A largely helical protein surface that mixes small hydrophobic side chains with arginines poses a double chemical problem. A binder must cover the nonpolar patches closely enough to exclude water, while giving the charged and polar groups beside them partners to replace the water they lose. The target here was a bacterial peptidase A2 domain-containing protein, and the binder was a nanobody. Binding was never measured: every structure and outcome described came from a model that predicts structures.

Target sequence: MQIELEAPPATASRVFAEPPVWQAMLDRHCELFTEMIPGSAVGFVPRTGSGIQPGKHVAGLVDSGSDVAMMRWMADGSGMVASVEPYPGFQGARVDLLFVADDVALAVMHASLDGDTLSSIKRLIRQGNIMFFVLRTKFELQDAGYEEFLDTLGLAFLGACR

Starting nanobody sequence: EVQLVESGGGLVRAGGSLRLSCAASLRTSSLIALLVGWFRQDPGKEREFVAAIYLSGGSTSYPDSVKGRFTISKDNARNAVYLQMNNLKPEDTAVYYCAVLVLDEDTDRYDFYWGQGTQVTVSS

Co-folded model of the target and the binder:
Amino acid sequence: MQIELEAPPATASRVFAEPPVWQAMLDRHCELFTEMIPGSAVGFVPRTGSGIQPGKHVAGLVDSGSDVAMMRWMADGSGMVASVEPYPGFQGARVDLLFVADDVALAVMHASLDGDTLSSIKRLIRQGNIMFFVLRTKFELQDAGYEEFLDTLGLAFLGACR
Amino acid sequence: EVQLVESGGGLVRAGGSLRLSCAASLRTSSLIALLVGWFRQDPGKEREFVAAIYLSGGSTSYPDSVKGRFTISKDNARNAVYLQMNNLKPEDTAVYYCAVLVLDEDTDRYDFYWGQGTQVTVSS
């Protein structure tokens, strides 16, 4: 039984920008994350190459990891910590929310890192360039302290997971 | 309104070089240009990101498949963006598109505007 814990696939590191640049953005917004229970996590994957298909509910998603990487934001009690890792497939990601970005979304997210990144993500979700999967119940998200973060992304109504 | 004019494609032997050019103009004050980029498309596949230059700060981005071989740059005096392609490989054969990513402040939406595409063919 072999576990690949090696370097992330090249696609994500080139497209999502480097983790330290993402970390700087998250640090500017740390107040959104201080109430999150440590270990709470969200993930971002490119739609291309991920095996994720529009319109599938959580139970129907492809389980395989692919050649793509996942960017993870994980709460540590004082904010979010950004990292990039190989995408291990839907069940192995161990995130509370999984965001799936098309090529437009990847470009806009990268272009907005020195500015208003979260507003850009909100627009991309509304426009459909980012789709998402909610991997916890609405109650679990509220208990984990996601409320202000979700509100910032225009997702305060989250109970509509599929 | 956005206008994109591309040039510089053609046939080249493997190991050779080409320089693609893209002239872009935005005619309305509601459009904010965020980046100018190059994309390519193989027959039967989706468009693939190749290079981008971010207008705020001027940083550049490339996938590993072209990193170190391709260079995107801008010339503000000529209002043009260039893609210098060196050490070309048969795998680089594709139609190359110039694009500009904008935020339209009137509609609060992101859009790409695309050029007509230019064929690059790399023979072995």

Residues are numbered sequentially along each chain, without an antibody numbering scheme. In the starting model, the binder's CDR3 lay against the target's V104, V108 and the stretch from S120 to Q127. Y54 of CDR2 met target H110 and A111, and framework D64 formed a salt bridge with target R14. A script chose the swaps, all in the binder, and each trial was built on and compared with the best design so far.

The first trial, S61R/R109I/Y110R, was inferior by the score. Binder Y110 had covered target V108, S120, R123 and L124 and hydrogen-bonded to S120, R123 and Q127. Binder R109 had rested against Q127, while S61 only grazed target R14 and H110. The variant could not be placed reliably. Both new arginines would lie near target arginines, so repulsion was plausible, as was the cost of losing the tyrosine ring. The starting design was retained.

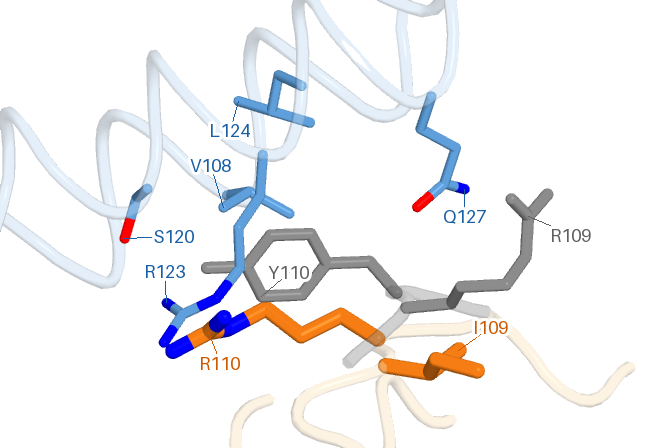
Y110R and R109I laid onto the earlier pose near target V108, S120, R123, L124 and Q127, with old side chains gray, new ones orange and target residues blue. The close-ups each come from a single predicted structure, whose polar contacts are dashed; a bond that most other predictions lack is treated as absent in the text.

G57R/D104N outperformed the starting design in silico and replaced it. Glycine 57 in CDR2 had made no lasting contact, whereas arginine reached target D114 and hydrogen-bonded to target H110. Binder residue 104 stayed clear of the target in either form. The nanobody also repositioned: its F49 met target P9, its F112 moved from target V104 to E6, and its D64 lost the salt bridge to R14. The added reach at 57 was a likely contributor, though the swaps were not tested separately.

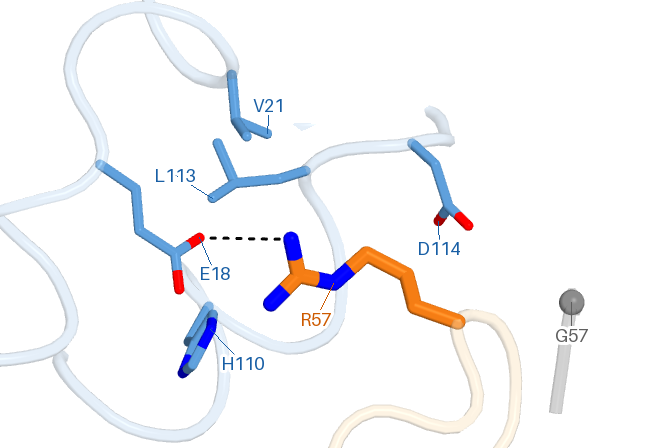
G57R beside target H110, L113 and D114.

L35W/Y54N/D111N underperformed by a wide margin, leaving no dependable binding geometry. The ring of binder Y54 had lain on target H110 and A111, a surface that the small, polar asparagine would cover poorly. Binder L35 and D111 had only brushed target A107 and L5, respectively, although a bulky tryptophan at 35 might also have crowded the interface.

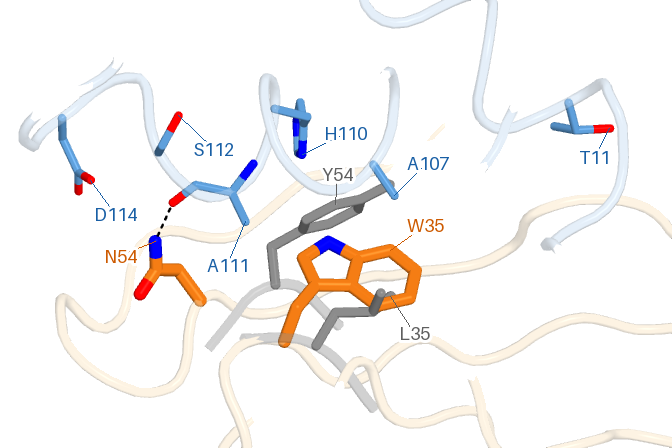
Y54N and L35W near target A107, H110 and A111.

The predicted effect of L103F/D111F was strongly negative. Binder L103 had leaned on target R123, and binder D111 had just reached target L5. With aromatic rings at both CDR3 positions, the model no longer settled on a complex. The old contacts did not reveal which swap was responsible.

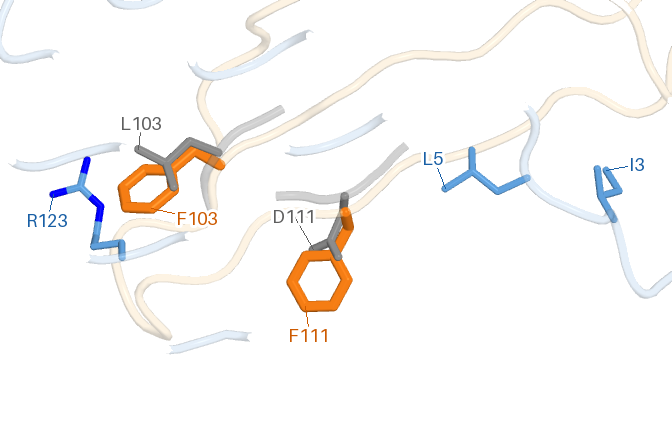
D111F and L103F with target I3, L5 and R123.

Y54G/D108N/F112P was expected to hurt severely, and its placement was uncertain. Glycine removed the ring covering target H110 and A111. Asparagine removed the charge with which binder D108 had paired with target R123 and R126. Proline replaced a side chain touching target L5 and E6 and would also constrain the CDR3 backbone. Any of these could have sufficed.

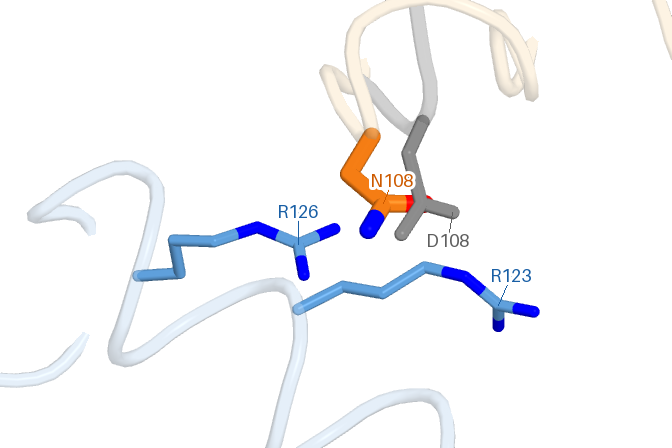
D108N laid onto the earlier pose beside target R123 and R126.

I32T/L35G/L103F was predicted to stabilize the complex and became the best design so far. Binder F103 lay against target R123 as leucine had, and an aromatic face suits arginine's flat, charged end. In CDR1, residue 32 remained out of contact and glycine 35 gave up a marginal touch on target A107. The binder shifted again, bringing its F112 onto target D103, V104 and A107 and losing the contacts with target P9 and E6. Since L103F also appeared here, the earlier L103F/D111F setback probably reflected D111F or the differing context.

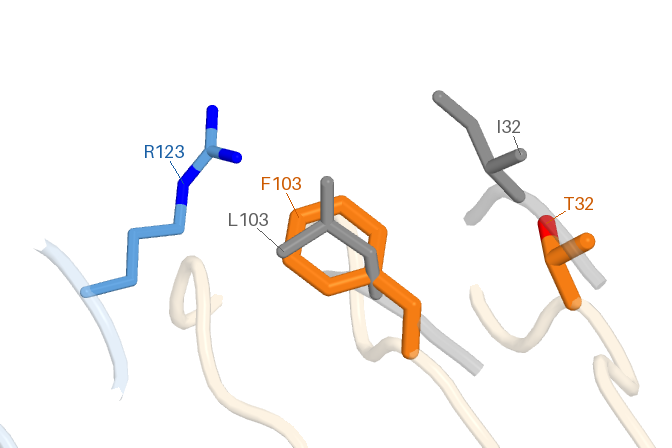
L103F and I32T, with target R123.

Y54N/L101R was far inferior by the score, with no trustworthy pose. Binder Y54 by then covered target A107, H110 and A111, and binder L101 sat on target A107 and V108. Alanine and valine side chains offer no partner for a charge, so arginine was probably ill suited here, and asparagine again removed the neighbouring ring.

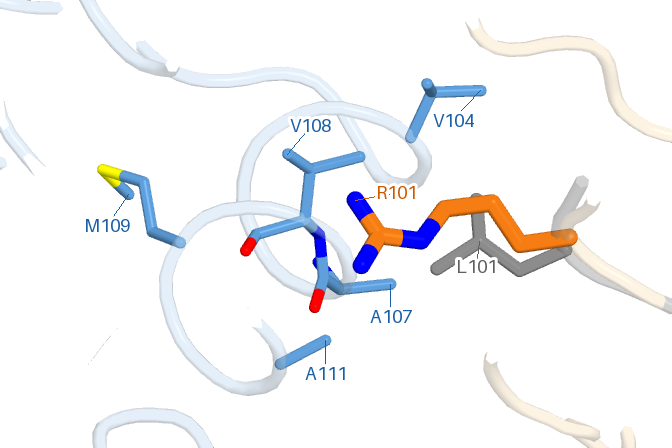
L101R laid onto the earlier pose among target V104, A107, V108 and A111.

For T28S/L55F the predicted effect was positive, and both swaps were carried forward. Neither position made a persistent contact before or after. The gains appeared elsewhere: binder S56 hydrogen-bonded to the backbone of target A111, and binder D64 met target A10 and bonded to the backbone of T11. Phenylalanine may have adjusted CDR2 next to S56, but any such effect was indirect.

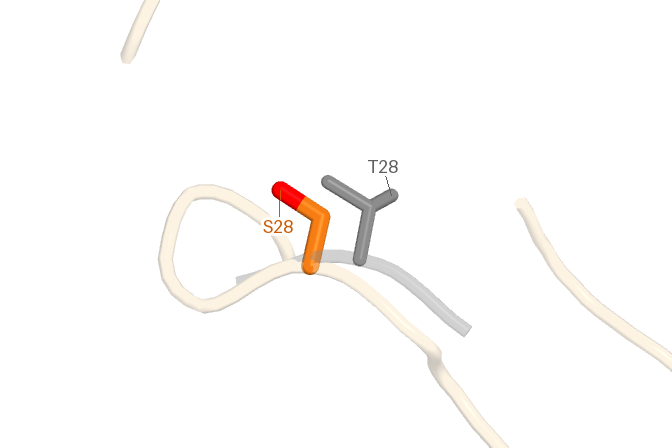
T28S, with no target residue close enough to be drawn.

S61R/F112L was predicted to destabilize the complex greatly, and no clear arrangement emerged. Binder S61 had sat at the fringe of target R14 and H110, so arginine again brought positive charge toward R14. Leucine replaced the ring that spanned target D103, V104 and A107. Repulsion at 61 would fit both trials containing S61R, although neither isolated it.

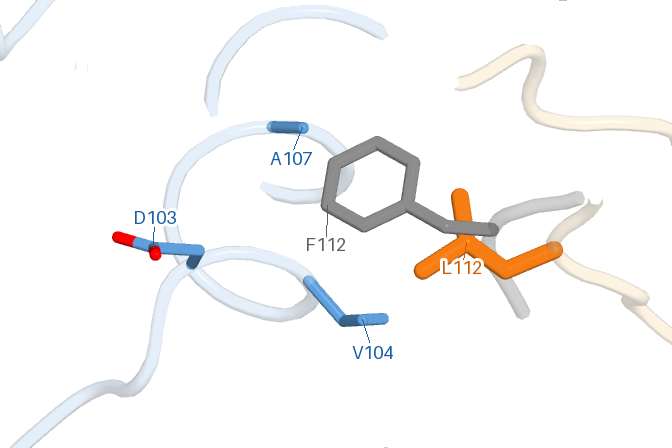
F112L laid onto the earlier pose beside target D103, V104 and A107.

S59G/L101T/F103I underperformed badly in silico, without a well-defined complex. Threonine is shorter and more polar than the leucine that had covered target A107 and V108. Isoleucine lacked the flat face that binder F103 presented to target R123, and glycine removed a serine only faintly touching target H110. Weaker nonpolar contact from CDR3 was a reasonable inference.

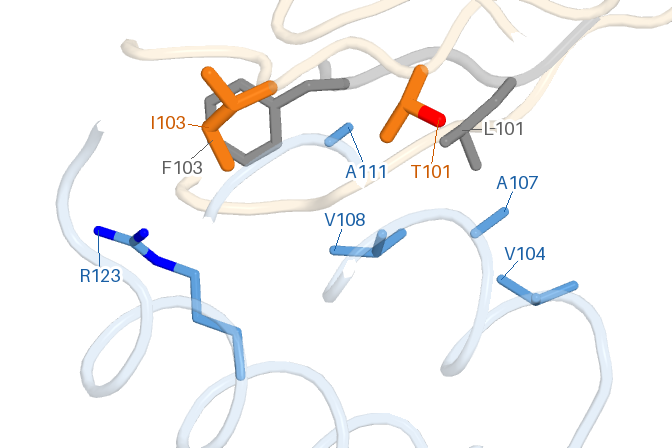
L101T and F103I near target A107, V108 and R123.

L34I/R57T/D108H was expected to hurt considerably, and the model could not locate the binder with confidence. Binder R57 had spanned target H110 and D114, which threonine might be too short to do. Histidine could not supply the negative charge that binder D108 offered R123 and R126. The swap at 34 was conservative and involved only a glancing contact with target A111.

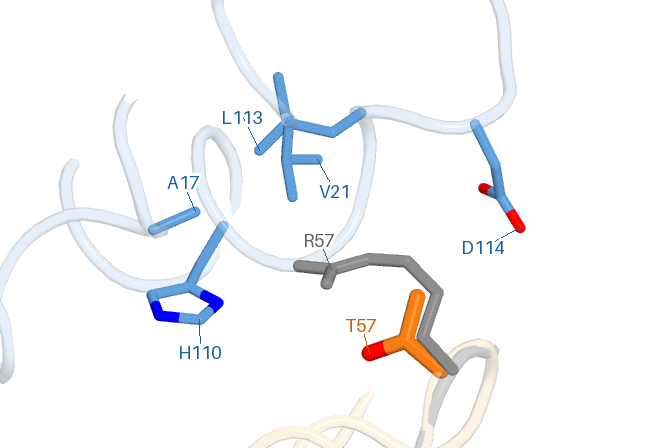
R57T laid onto the earlier pose near target H110, L113 and D114.

S56D/D108F/Y110F had a large negative predicted effect and gave no reliable pose. Each swap altered a polar contact. Aspartate replaced the serine bonded to the backbone of target A111, phenylalanine at 108 could form no salt bridges, and phenylalanine at 110 kept the ring but lacked the hydroxyl for bonding to target S120. Their individual costs could not be separated.

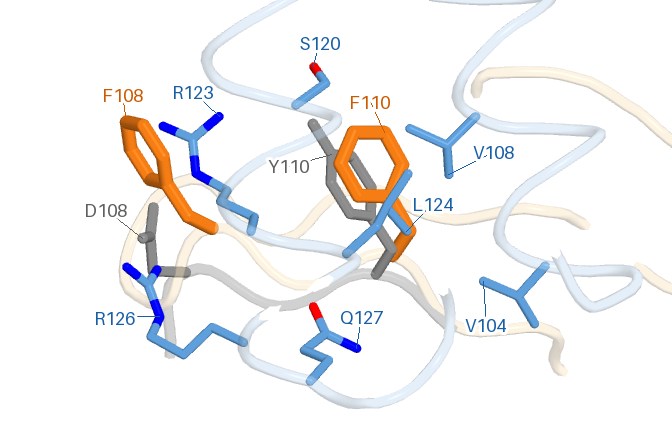
Y110F and D108F laid onto the earlier pose near target S120, R123, R126 and Q127.

F103E/F112W was markedly inferior by the score, its docking left unresolved. Glutamate might have paired with target R123, but it sacrificed the ring lying there and added another acid to an already acidic CDR3. Tryptophan may have been too large for the place binder F112 occupied against target D103, V104 and A107.

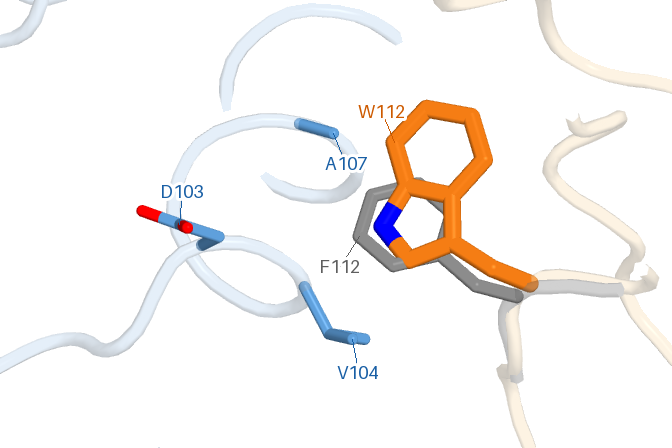
F112W beside target D103, V104 and A107.

E105S/D106A left the score essentially unchanged and was not adopted. Neither CDR3 position engaged the target before or after, and only the bond from binder D64 to the backbone of target T11 disappeared. These two acids appeared dispensable, presumably because they had no partner on the target.

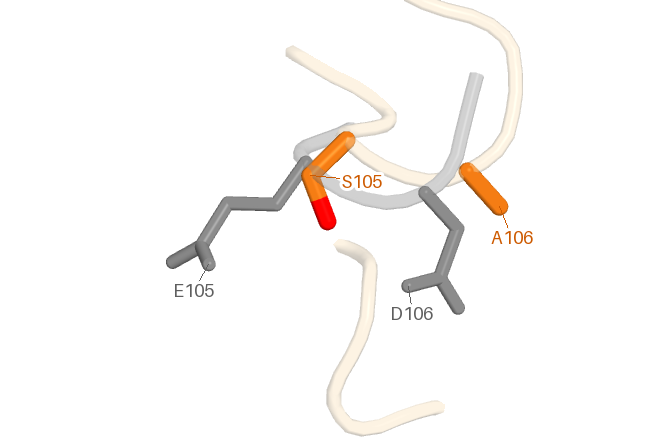
E105S and D106A, with no target residue near enough to be drawn.

R57I/S61Q/F112V outperformed the best design so far in silico and took its place. Isoleucine 57 stayed against target D114 but lost the hydrogen bond to H110, and binder S56 and S59 now bonded to D114 and H110, respectively. Glutamine 61, longer than serine yet uncharged, bonded to the backbone of target R14 and rested on H110. Valine 112 touched only target V104, while binder Y110 drew closer to Q127. The bond from S56 to target A111 and the contacts of D64 with target A10 and T11 were lost. The reorganized CDR2 hydrogen bonds plausibly outweighed these losses.

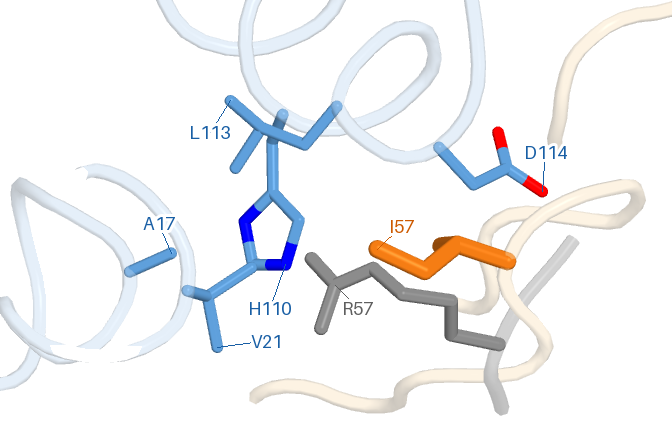
R57I near target H110, L113 and D114.

F103Q/Y110Q was predicted to destabilize the complex severely, with no credible placement. Both binder rings had lain against target R123, and Y110 also covered target V108, S120, L124 and Q127. Glutamine can form hydrogen bonds, but it probably could not replace so broad a surface.

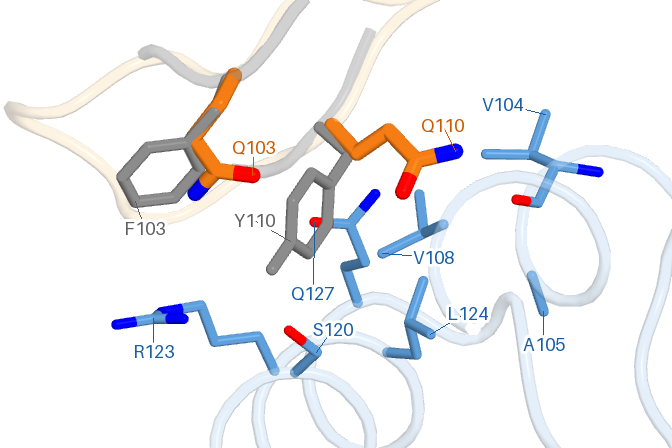
Y110Q and F103Q laid onto the earlier pose near target V108, S120, R123 and L124.

I57S/Q61S/D108Y underperformed heavily, and its position on the target was again uncertain. The serines shortened the side chains that had reached target D114, R14 and H110. Tyrosine removed the salt bridges from binder D108 to R123 and R126. Every replacement of this aspartate had accompanied a large predicted loss, though always alongside other swaps.

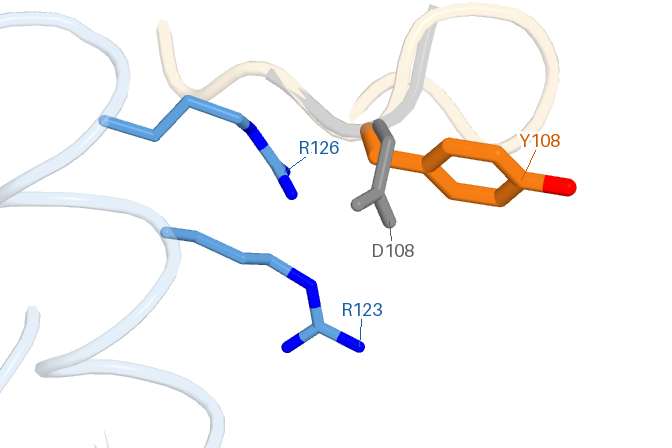
D108Y laid onto the earlier pose beside target R123 and R126.

The predicted effect of F103K/R109Q was sharply negative, although the modelled contacts could still be read. Lysine 103 put a positive charge close to target R123, whereas glutamine 109 rested on Q127 as arginine had. Binder D108 lost its salt bridge to R126, and Y110 lost its close contact with Q127. Repulsion at 103 was the likeliest cause.

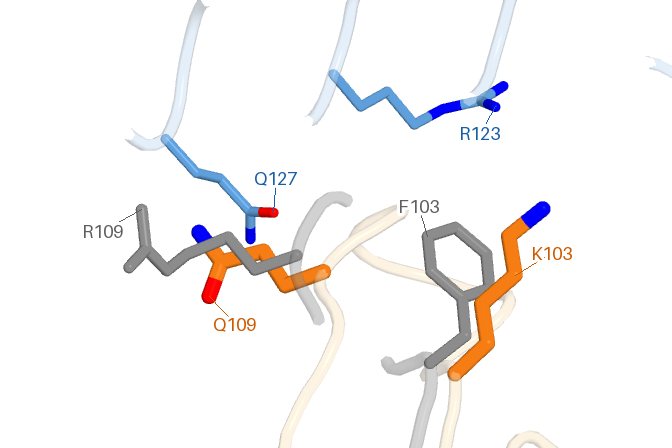
R109Q and F103K with target R123 and Q127.

The best design overall was therefore the one produced by R57I/S61Q/F112V. It differed from the start by T28S/I32T/L35G/L55F/G57I/S61Q/L103F/D104N/F112V, was far superior by the score, and had a confidently predicted interface.

Final nanobody sequence: EVQLVESGGGLVRAGGSLRLSCAASLRSSSLTALGVGWFRQDPGKEREFVAAIYFSIGSTQYPDSVKGRFTISKDNARNAVYLQMNNLKPEDTAVYYCAVLVFNEDTDRYDVYWGQGTQVTVSS

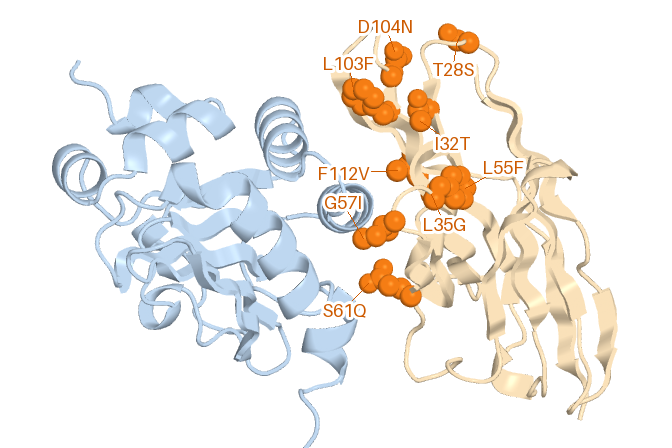
The final complex, with the target pale blue, the binder pale orange and side chains differing from the start as orange spheres.

Because swaps came in groups, the preferences at single positions remained inferences. Around target R123 and R126, the predictions favored an aspartate at binder 108, a tyrosine at 110 that both covered surface and formed hydrogen bonds, and phenylalanine or leucine at 103. Over the target's V104, A107, V108 and A111, they favored leucine at 101, tyrosine at 54 and valine or phenylalanine at 112, although leucine's poor showing at 112 prevented a simple size rule. Around target R14, H110 and D114, they favored serines at 56 and 59, isoleucine or arginine at 57, a neutral glutamine at 61 and the framework aspartate at 64. They disfavored designs that placed positive charge beside the target's arginines, put polar side chains on its nonpolar patch, or gave up the binder's D108, Y54 or Y110.